# Varying an antibody against the WSC domain of SQV-6

The target, the WSC domain of *Caenorhabditis briggsae* xylosyltransferase SQV-6: IDQRIGCFLDKKDARVLKEFEYKFPQSNSKSTCRKNCYKAGFLYYGLEFGLECFCGNDVANATEIDSGECRNYKCPGAEDEFCGGFNAVEIFRTD

The starting antibody Fv: VH: QVQLVQSGAEVKKPGASVKVSCKAFGYNFNSYPIHWVRQAPGQGLEWVGWIFRDPDDTNYAQKFQGRVTMTRDTSISTAYMELSRLRSDDTAVYYCARPSPTGIVEEIWGQGTMVTVSS VL: DIQMTQSPSSVSASVGDRVTIACRASESVSVVVNWYQQRPGKAPQLLIYAANRLQSGVPSRFSGSGSGTDFTLTINSLQPEDFATYYCQQYNDETYTFGGGTKLEIK

Predicted complex (target, then binder):
């Protein structure tokens, strides 16, 4: 079960989830990003720009934006899922 | 039909500025960046920069920093690229594009705008 | 900026030949590499994304490979419509750095 936190504004110089980034241009999905962030010990994972997967432990002070902004790029690893938008990260809990 | 339509060819003298437009059709213009790429005659592709949403949400190639300004007017779904202090080696076809980072959202290119800089 | 060095700059080949084009990144770009085909007078068209994934509608005679710094585009059994210029392009850092191009000409 996906534990969604929300869709947030996310710029390169002020990432919400800033502890680690994976790029999965061939396989990014909720499952792929969740698994990798969980294994690495992070509480949250975030999907952005189709291929980007962010991990982190803190979502405080993030600016929430319309959920539709996180549905602009399909996930290459699961085409029935969305992997965020440009400068728009959709965040979930890993657990 | 998703497409990008650019303004017509321009002829400019060295030292002048040029402003090229790129009008989007058939998709939510506000949700995707617009990239600008140029190609001098007989030469390769050269990335100029991208613009997203806000006027200060831009990223320019180092070569063009200080000479290029990208803007947009969301009310008419149009992006602009202005290049100043033109020199003869700025002669090129300038393309706008909506790239697709994963190949799943269709990548769209404008038809190109020829800018000629000559004395 | 990440530089993409593409070789050769031109190739002369015949219909039916196999051609390989190489591209090297100045630092690791994982598999975040596209290949484009450009015909004279036309905008570039995306051919391969994520190093080895064919864009919809691209014939199976095209293939891509590589990761990290070294990438190749291979065209098996060249067809007349394949004579064009080919570009690699990285997008690992939200910039679009292109290789110098490879012009594929009929022998």

The site includes the aromatic target residues Phe49, Tyr73 and Phe86, along with Leu51 and a loop bearing Pro25 and Gln26. Charged side chains lie among them, including Arg15 on a loop, Lys23 and Glu52 on strands, and Glu69 on a helix.

Antibody residues are marked HC (heavy chain) or LC (light chain) and numbered sequentially along each chain; unmarked residues belong to the target. All structures and outcomes here are computed, not measured. Each step changes the template, the best design so far.

## The CDR3 loops and the light-chain contacts

Step 1. In which direction does HC Ile104Asn/LC Glu94Tyr shift affinity?

Prediction: Upward; affinity likely rises, and this variant becomes the template. In CDR-L3, LC Glu94 forms a salt bridge with Arg15 but sits near the equally negative Glu52. Tyrosine removes that repulsion, hydrogen-bonds to both residues and rests against Phe49. In CDR-H3, HC Ile104 touches Lys74, Pro76 and Glu79, whereas asparagine lies against Tyr73 and Lys74 and hydrogen-bonds to the Lys74 backbone. Either change could help, and this step cannot divide the credit.

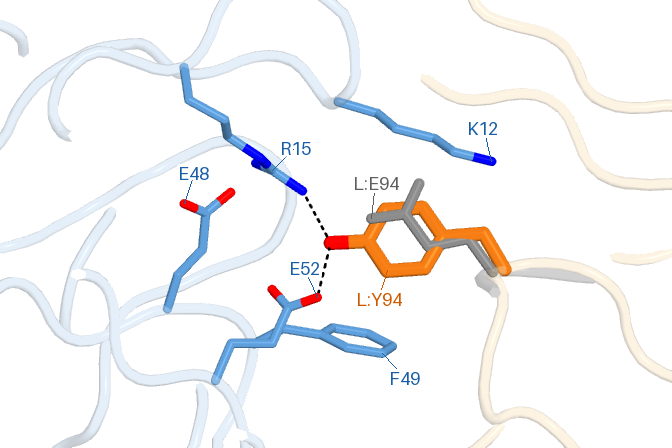
LC Glu94Tyr beside Arg15, Phe49 and Glu52, with the old side chain gray, the new one orange and target residues blue. These views use one predicted model apiece and draw its polar contacts as dashes; some don't hold up in repeat predictions, and the text doesn't count them.

Step 2. Would LC Val31Arg hurt the antibody's grip?

Prediction: Yes, it would likely weaken binding, so the template stays. LC Val31, in CDR-L1, contacts Pro25 and Gln26, and arginine keeps only Gln26. Some contacts form elsewhere, but the hydrogen bonds from LC Arg53 to the Gln26 backbone and from LC Tyr94 to Arg15 disappear. The long, charged side chain may fit poorly against this loop.

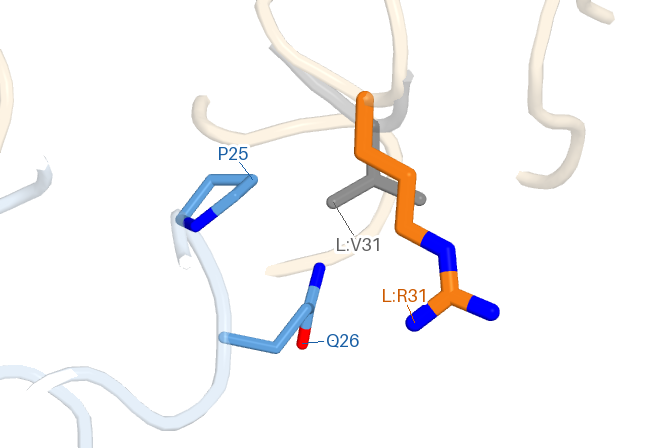
LC Val31Arg beside Pro25 and Gln26.

Step 3. Suppose someone swaps in LC Asn92Asp. Is that an upgrade?

Prediction: No, more of a wash, and the change is not kept. This CDR-L3 position trades a backbone hydrogen bond to Lys23 for a salt bridge with it, while HC Asn104 loses its bond to the Lys74 backbone. The gain and losses may simply cancel.

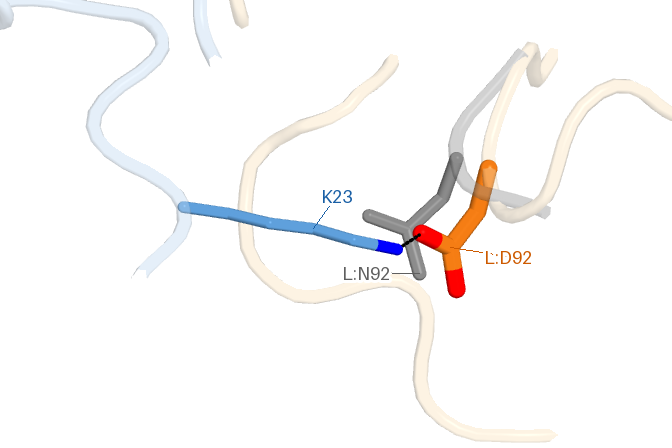
LC Asn92Asp beside Lys23.

Step 4. Does HC Phe52Tyr/HC Asn104Ile bind more tightly than the template?

Prediction: No; computed binding is far weaker, and neither change is kept. The variant cannot be placed reliably on the target, so its contacts are unknown. In the template, HC Phe52 of CDR-H2 lies against Phe86 and Asn87, where an added hydroxyl might not fit. Isoleucine at HC 104 also lacks the amide that can bond to the Lys74 backbone. Either change, or both, may be responsible.

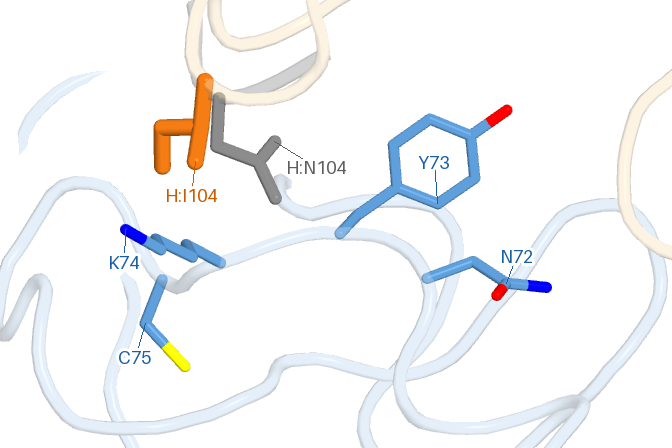
HC Asn104Ile beside Asn72, Tyr73, Lys74 and Cys75.

Step 5. Does HC Asn104Trp leave the target bound more firmly?

Prediction: No, less firmly in the model, so asparagine stays. Tryptophan leaves Tyr73 and Lys74 for Pro25, Phe49, Leu51 and Pro76, and the antibody shifts on the target. New contacts appear, but HC Tyr32 loses its packing against Asn72, as does HC Phe52 against Asn87. The large ring seems to reach nonpolar surface at the expense of the overall fit.

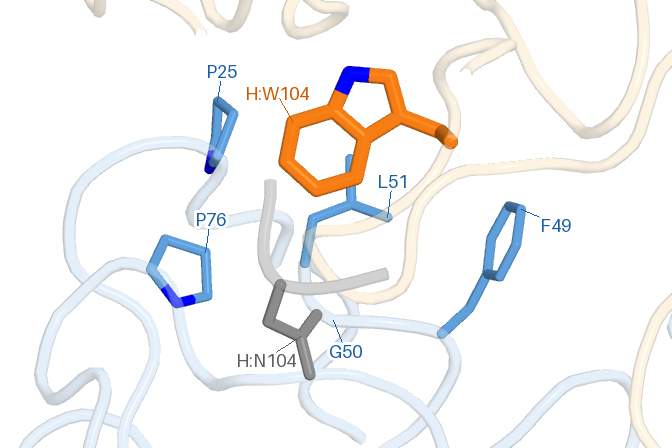
HC Asn104Trp among Pro25, Phe49, Leu51 and Pro76, with the old antibody laid onto the new pose.

## The CDR2 loops around Gln26 and Phe86

Step 6. Which way does LC Asn52Arg move affinity?

Prediction: Neither way; affinity is likely unchanged, and the template stands. Both side chains hydrogen-bond to Gln26 from CDR-L2, and arginine also leans against it. The shared bond may be all that this position contributes.

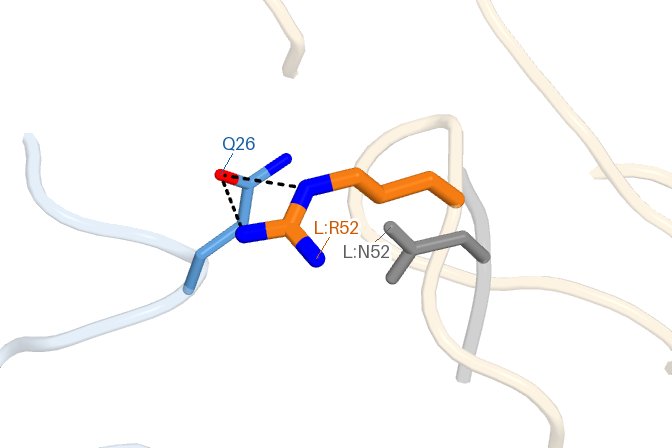
LC Asn52Arg beside Gln26.

Step 7. Would HC Trp50Ile loosen the antibody's hold?

Prediction: Yes, it is expected to weaken binding greatly, so tryptophan stays. HC Trp50 in CDR-H2 presses its broad ring against Phe86. With isoleucine, no dependable bound arrangement emerges. A smaller, branched side chain probably cannot cover the target's ring in the same way.

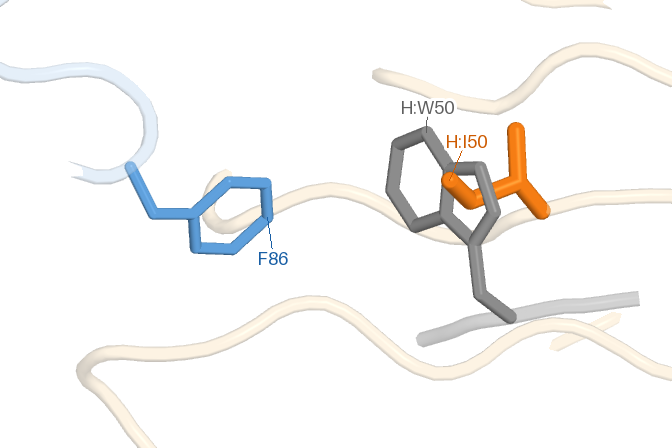
HC Trp50Ile beside Phe86.

Step 8. Suppose HC Arg53Tyr/LC Arg53Lys goes in. Would that be an upgrade?

Prediction: No, about even, and both arginines remain. In CDR-H2, tyrosine gives up the salt bridge to Glu69 and only grazes Leu9. In CDR-L2, lysine preserves the charge, the contact with Gln26 and the hydrogen bond to its backbone. The Glu69 bridge thus looks dispensable, although the changes could offset each other.

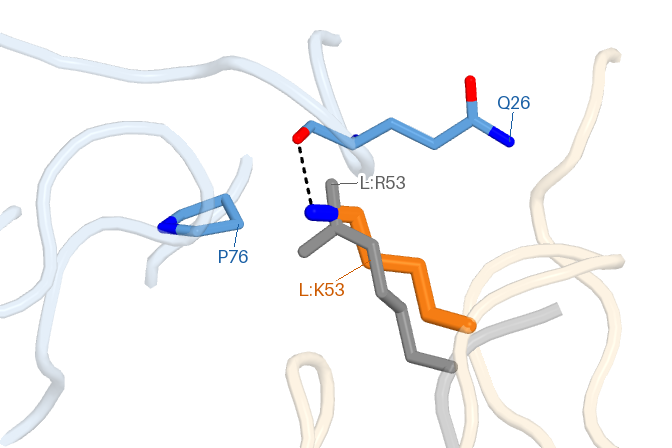
LC Arg53Lys beside Gln26 and Pro76.

Step 9. Does the HC Phe52Asn variant hold the target more tightly than the template does?

Prediction: No; modelled binding is far weaker, and phenylalanine is retained. Its ring meets Phe86 and Asn87, whereas the asparagine variant yields no trustworthy complex to inspect. A small polar amide is presumably a poor substitute for nonpolar surface against Phe86.

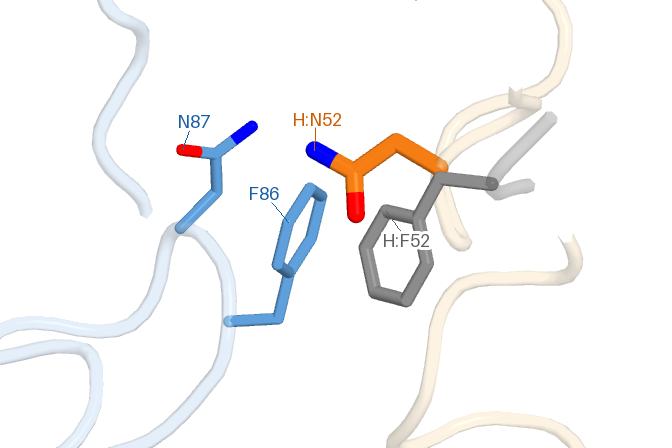
HC Phe52Asn beside Phe86 and Asn87.

## CDR-L3 and the CDR1 loops

Step 10. Is the target bound more firmly with LC Asn92Glu?

Prediction: No, likely just as firmly, so the template is unchanged. Glutamate keeps the backbone hydrogen bond to Lys23 and adds a salt bridge, while LC Tyr94 stops packing against Glu52. As with aspartate, pairing with Lys23 brings no clear gain, perhaps because water already serves these charges well.

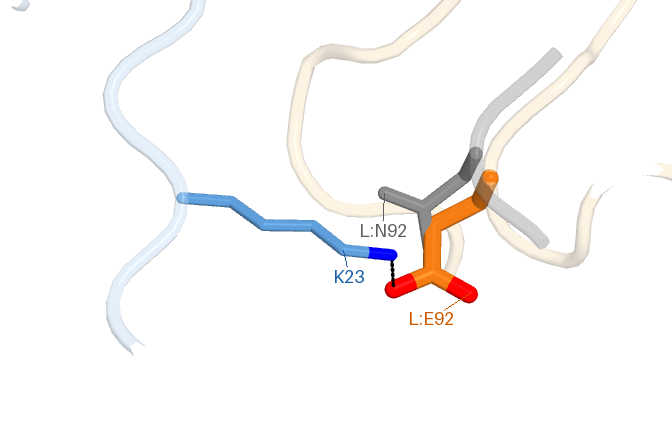
LC Asn92Glu beside Lys23.

Step 11. In which direction does HC Tyr32Leu shift affinity?

Prediction: Downward; affinity likely drops, and tyrosine stays. Both residues contact Asn72 and Tyr73 from CDR-H1, so the direct contacts do not explain the result. Among other rearrangements, HC Val105 loses Tyr73 and HC Asn104 moves its backbone bond from Lys74 to Cys75. The flat ring may help to hold this region in register.

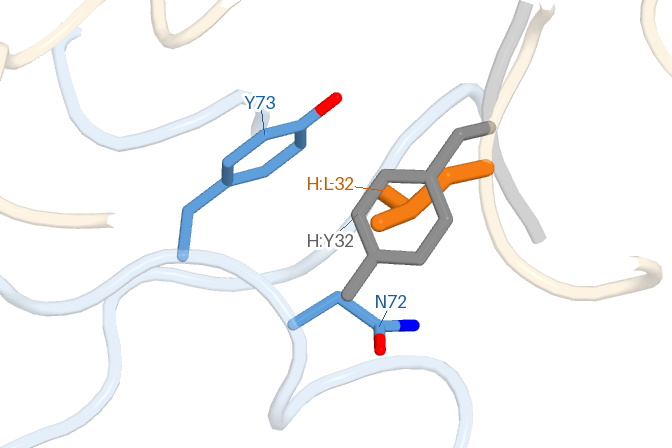
HC Tyr32Leu beside Asn72 and Tyr73.

Step 12. Would LC Tyr94Arg hurt the antibody's grip?

Prediction: No, it is expected to improve it, and arginine enters the template. Tyrosine offers hydrogen bonds to Arg15 and Glu52. Arginine instead forms salt bridges with Glu48 and Glu52, lies along Phe49 and Phe86, and hydrogen-bonds to Asn87 and the Phe86 backbone. Its long stem and positive tip appear to suit this mix of rings and acids well enough to outweigh repulsion from Arg15. Neighbouring LC Asp93 gains a salt bridge to Lys23, though it also nears the negative Glu21.

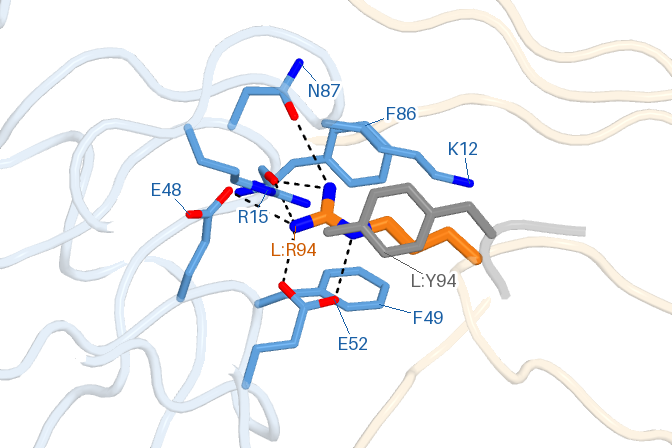
LC Tyr94Arg among Arg15, Glu48, Phe49, Glu52, Phe86 and Asn87.

Step 13. Suppose someone swaps in HC Ser31Ala/LC Arg94Tyr. Is that an upgrade?

Prediction: No, a downgrade, and neither change is kept. HC 31 in CDR-H1 only brushes Asn72 and Phe86 with either side chain. Tyrosine at LC 94 regains its hydrogen bonds to Arg15 and Glu52 but forfeits the salt bridges and the bonds to Phe86 and Asn87. Since step 12 isolates that position, losing arginine is the likelier cause.

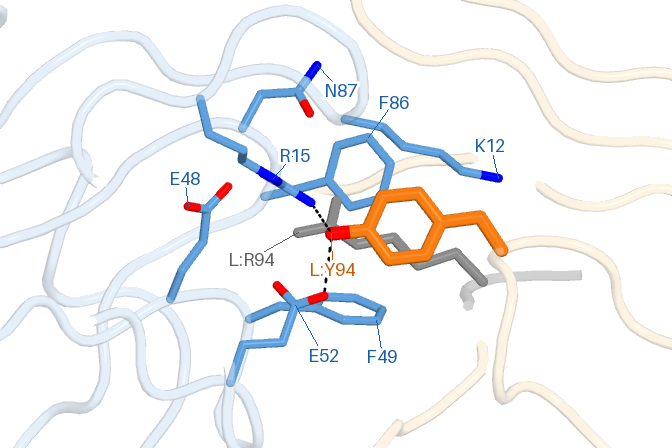
LC Arg94Tyr among Lys12, Arg15, Glu48, Phe49, Glu52 and Phe86.

Step 14. Does LC Val31Ser bind more tightly than the template?

Prediction: Yes, computed binding is tighter, and serine is kept. Valine presses on Pro25 and Gln26, while serine scarcely reaches them. However, LC Ser30 now meets Lys23, LC Val32 meets Leu51, and HC Asn104 bonds to the Asn72 backbone, although HC Thr102 loses Pro76. A smaller residue may let its neighbours settle closer, which also fits the poorer result with arginine.

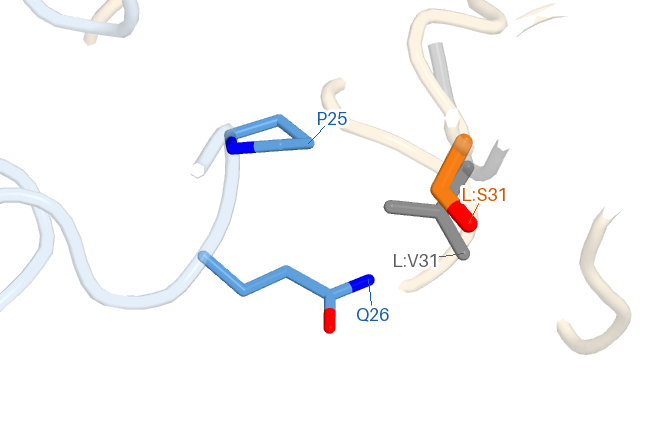
LC Val31Ser beside Pro25 and Gln26.

## The whole interface

The best design carries HC Ile104Asn/LC Val31Ser/LC Glu94Arg. Its interface is modelled with confidence, and it is predicted to bind far better than the start.

Its sequence: VH: QVQLVQSGAEVKKPGASVKVSCKAFGYNFNSYPIHWVRQAPGQGLEWVGWIFRDPDDTNYAQKFQGRVTMTRDTSISTAYMELSRLRSDDTAVYYCARPSPTGNVEEIWGQGTMVTVSS VL: DIQMTQSPSSVSASVGDRVTIACRASESVSSVVNWYQQRPGKAPQLLIYAANRLQSGVPSRFSGSGSGTDFTLTINSLQPEDFATYYCQQYNDRTYTFGGGTKLEIK

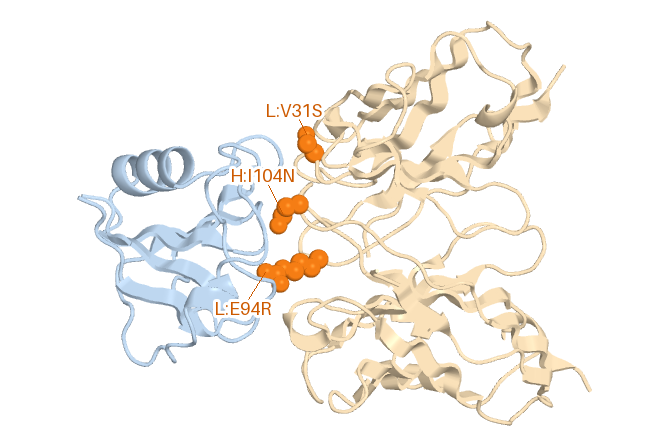
The final complex, with the target pale blue, the antibody pale orange and side chains that differ from the start as orange spheres.

The predictions favor aromatic rings against the target's own: HC Trp50 and HC Phe52 at Phe86, and HC Tyr32 at Asn72 and Tyr73. They favor arginine at LC 94, facing Glu48 and Glu52, and a small residue such as serine at LC 31. At HC 104 they lean toward a compact side chain that can bond to the target backbone, although asparagine's advantage over isoleucine is never isolated.

Extra charge at LC 52 or LC 92 brings no predicted gain. The changes to avoid are bulky residues at LC 31 or HC 104, loss of the ring at HC 32 and, above all, smaller nonaromatic replacements for HC Trp50 or HC Phe52.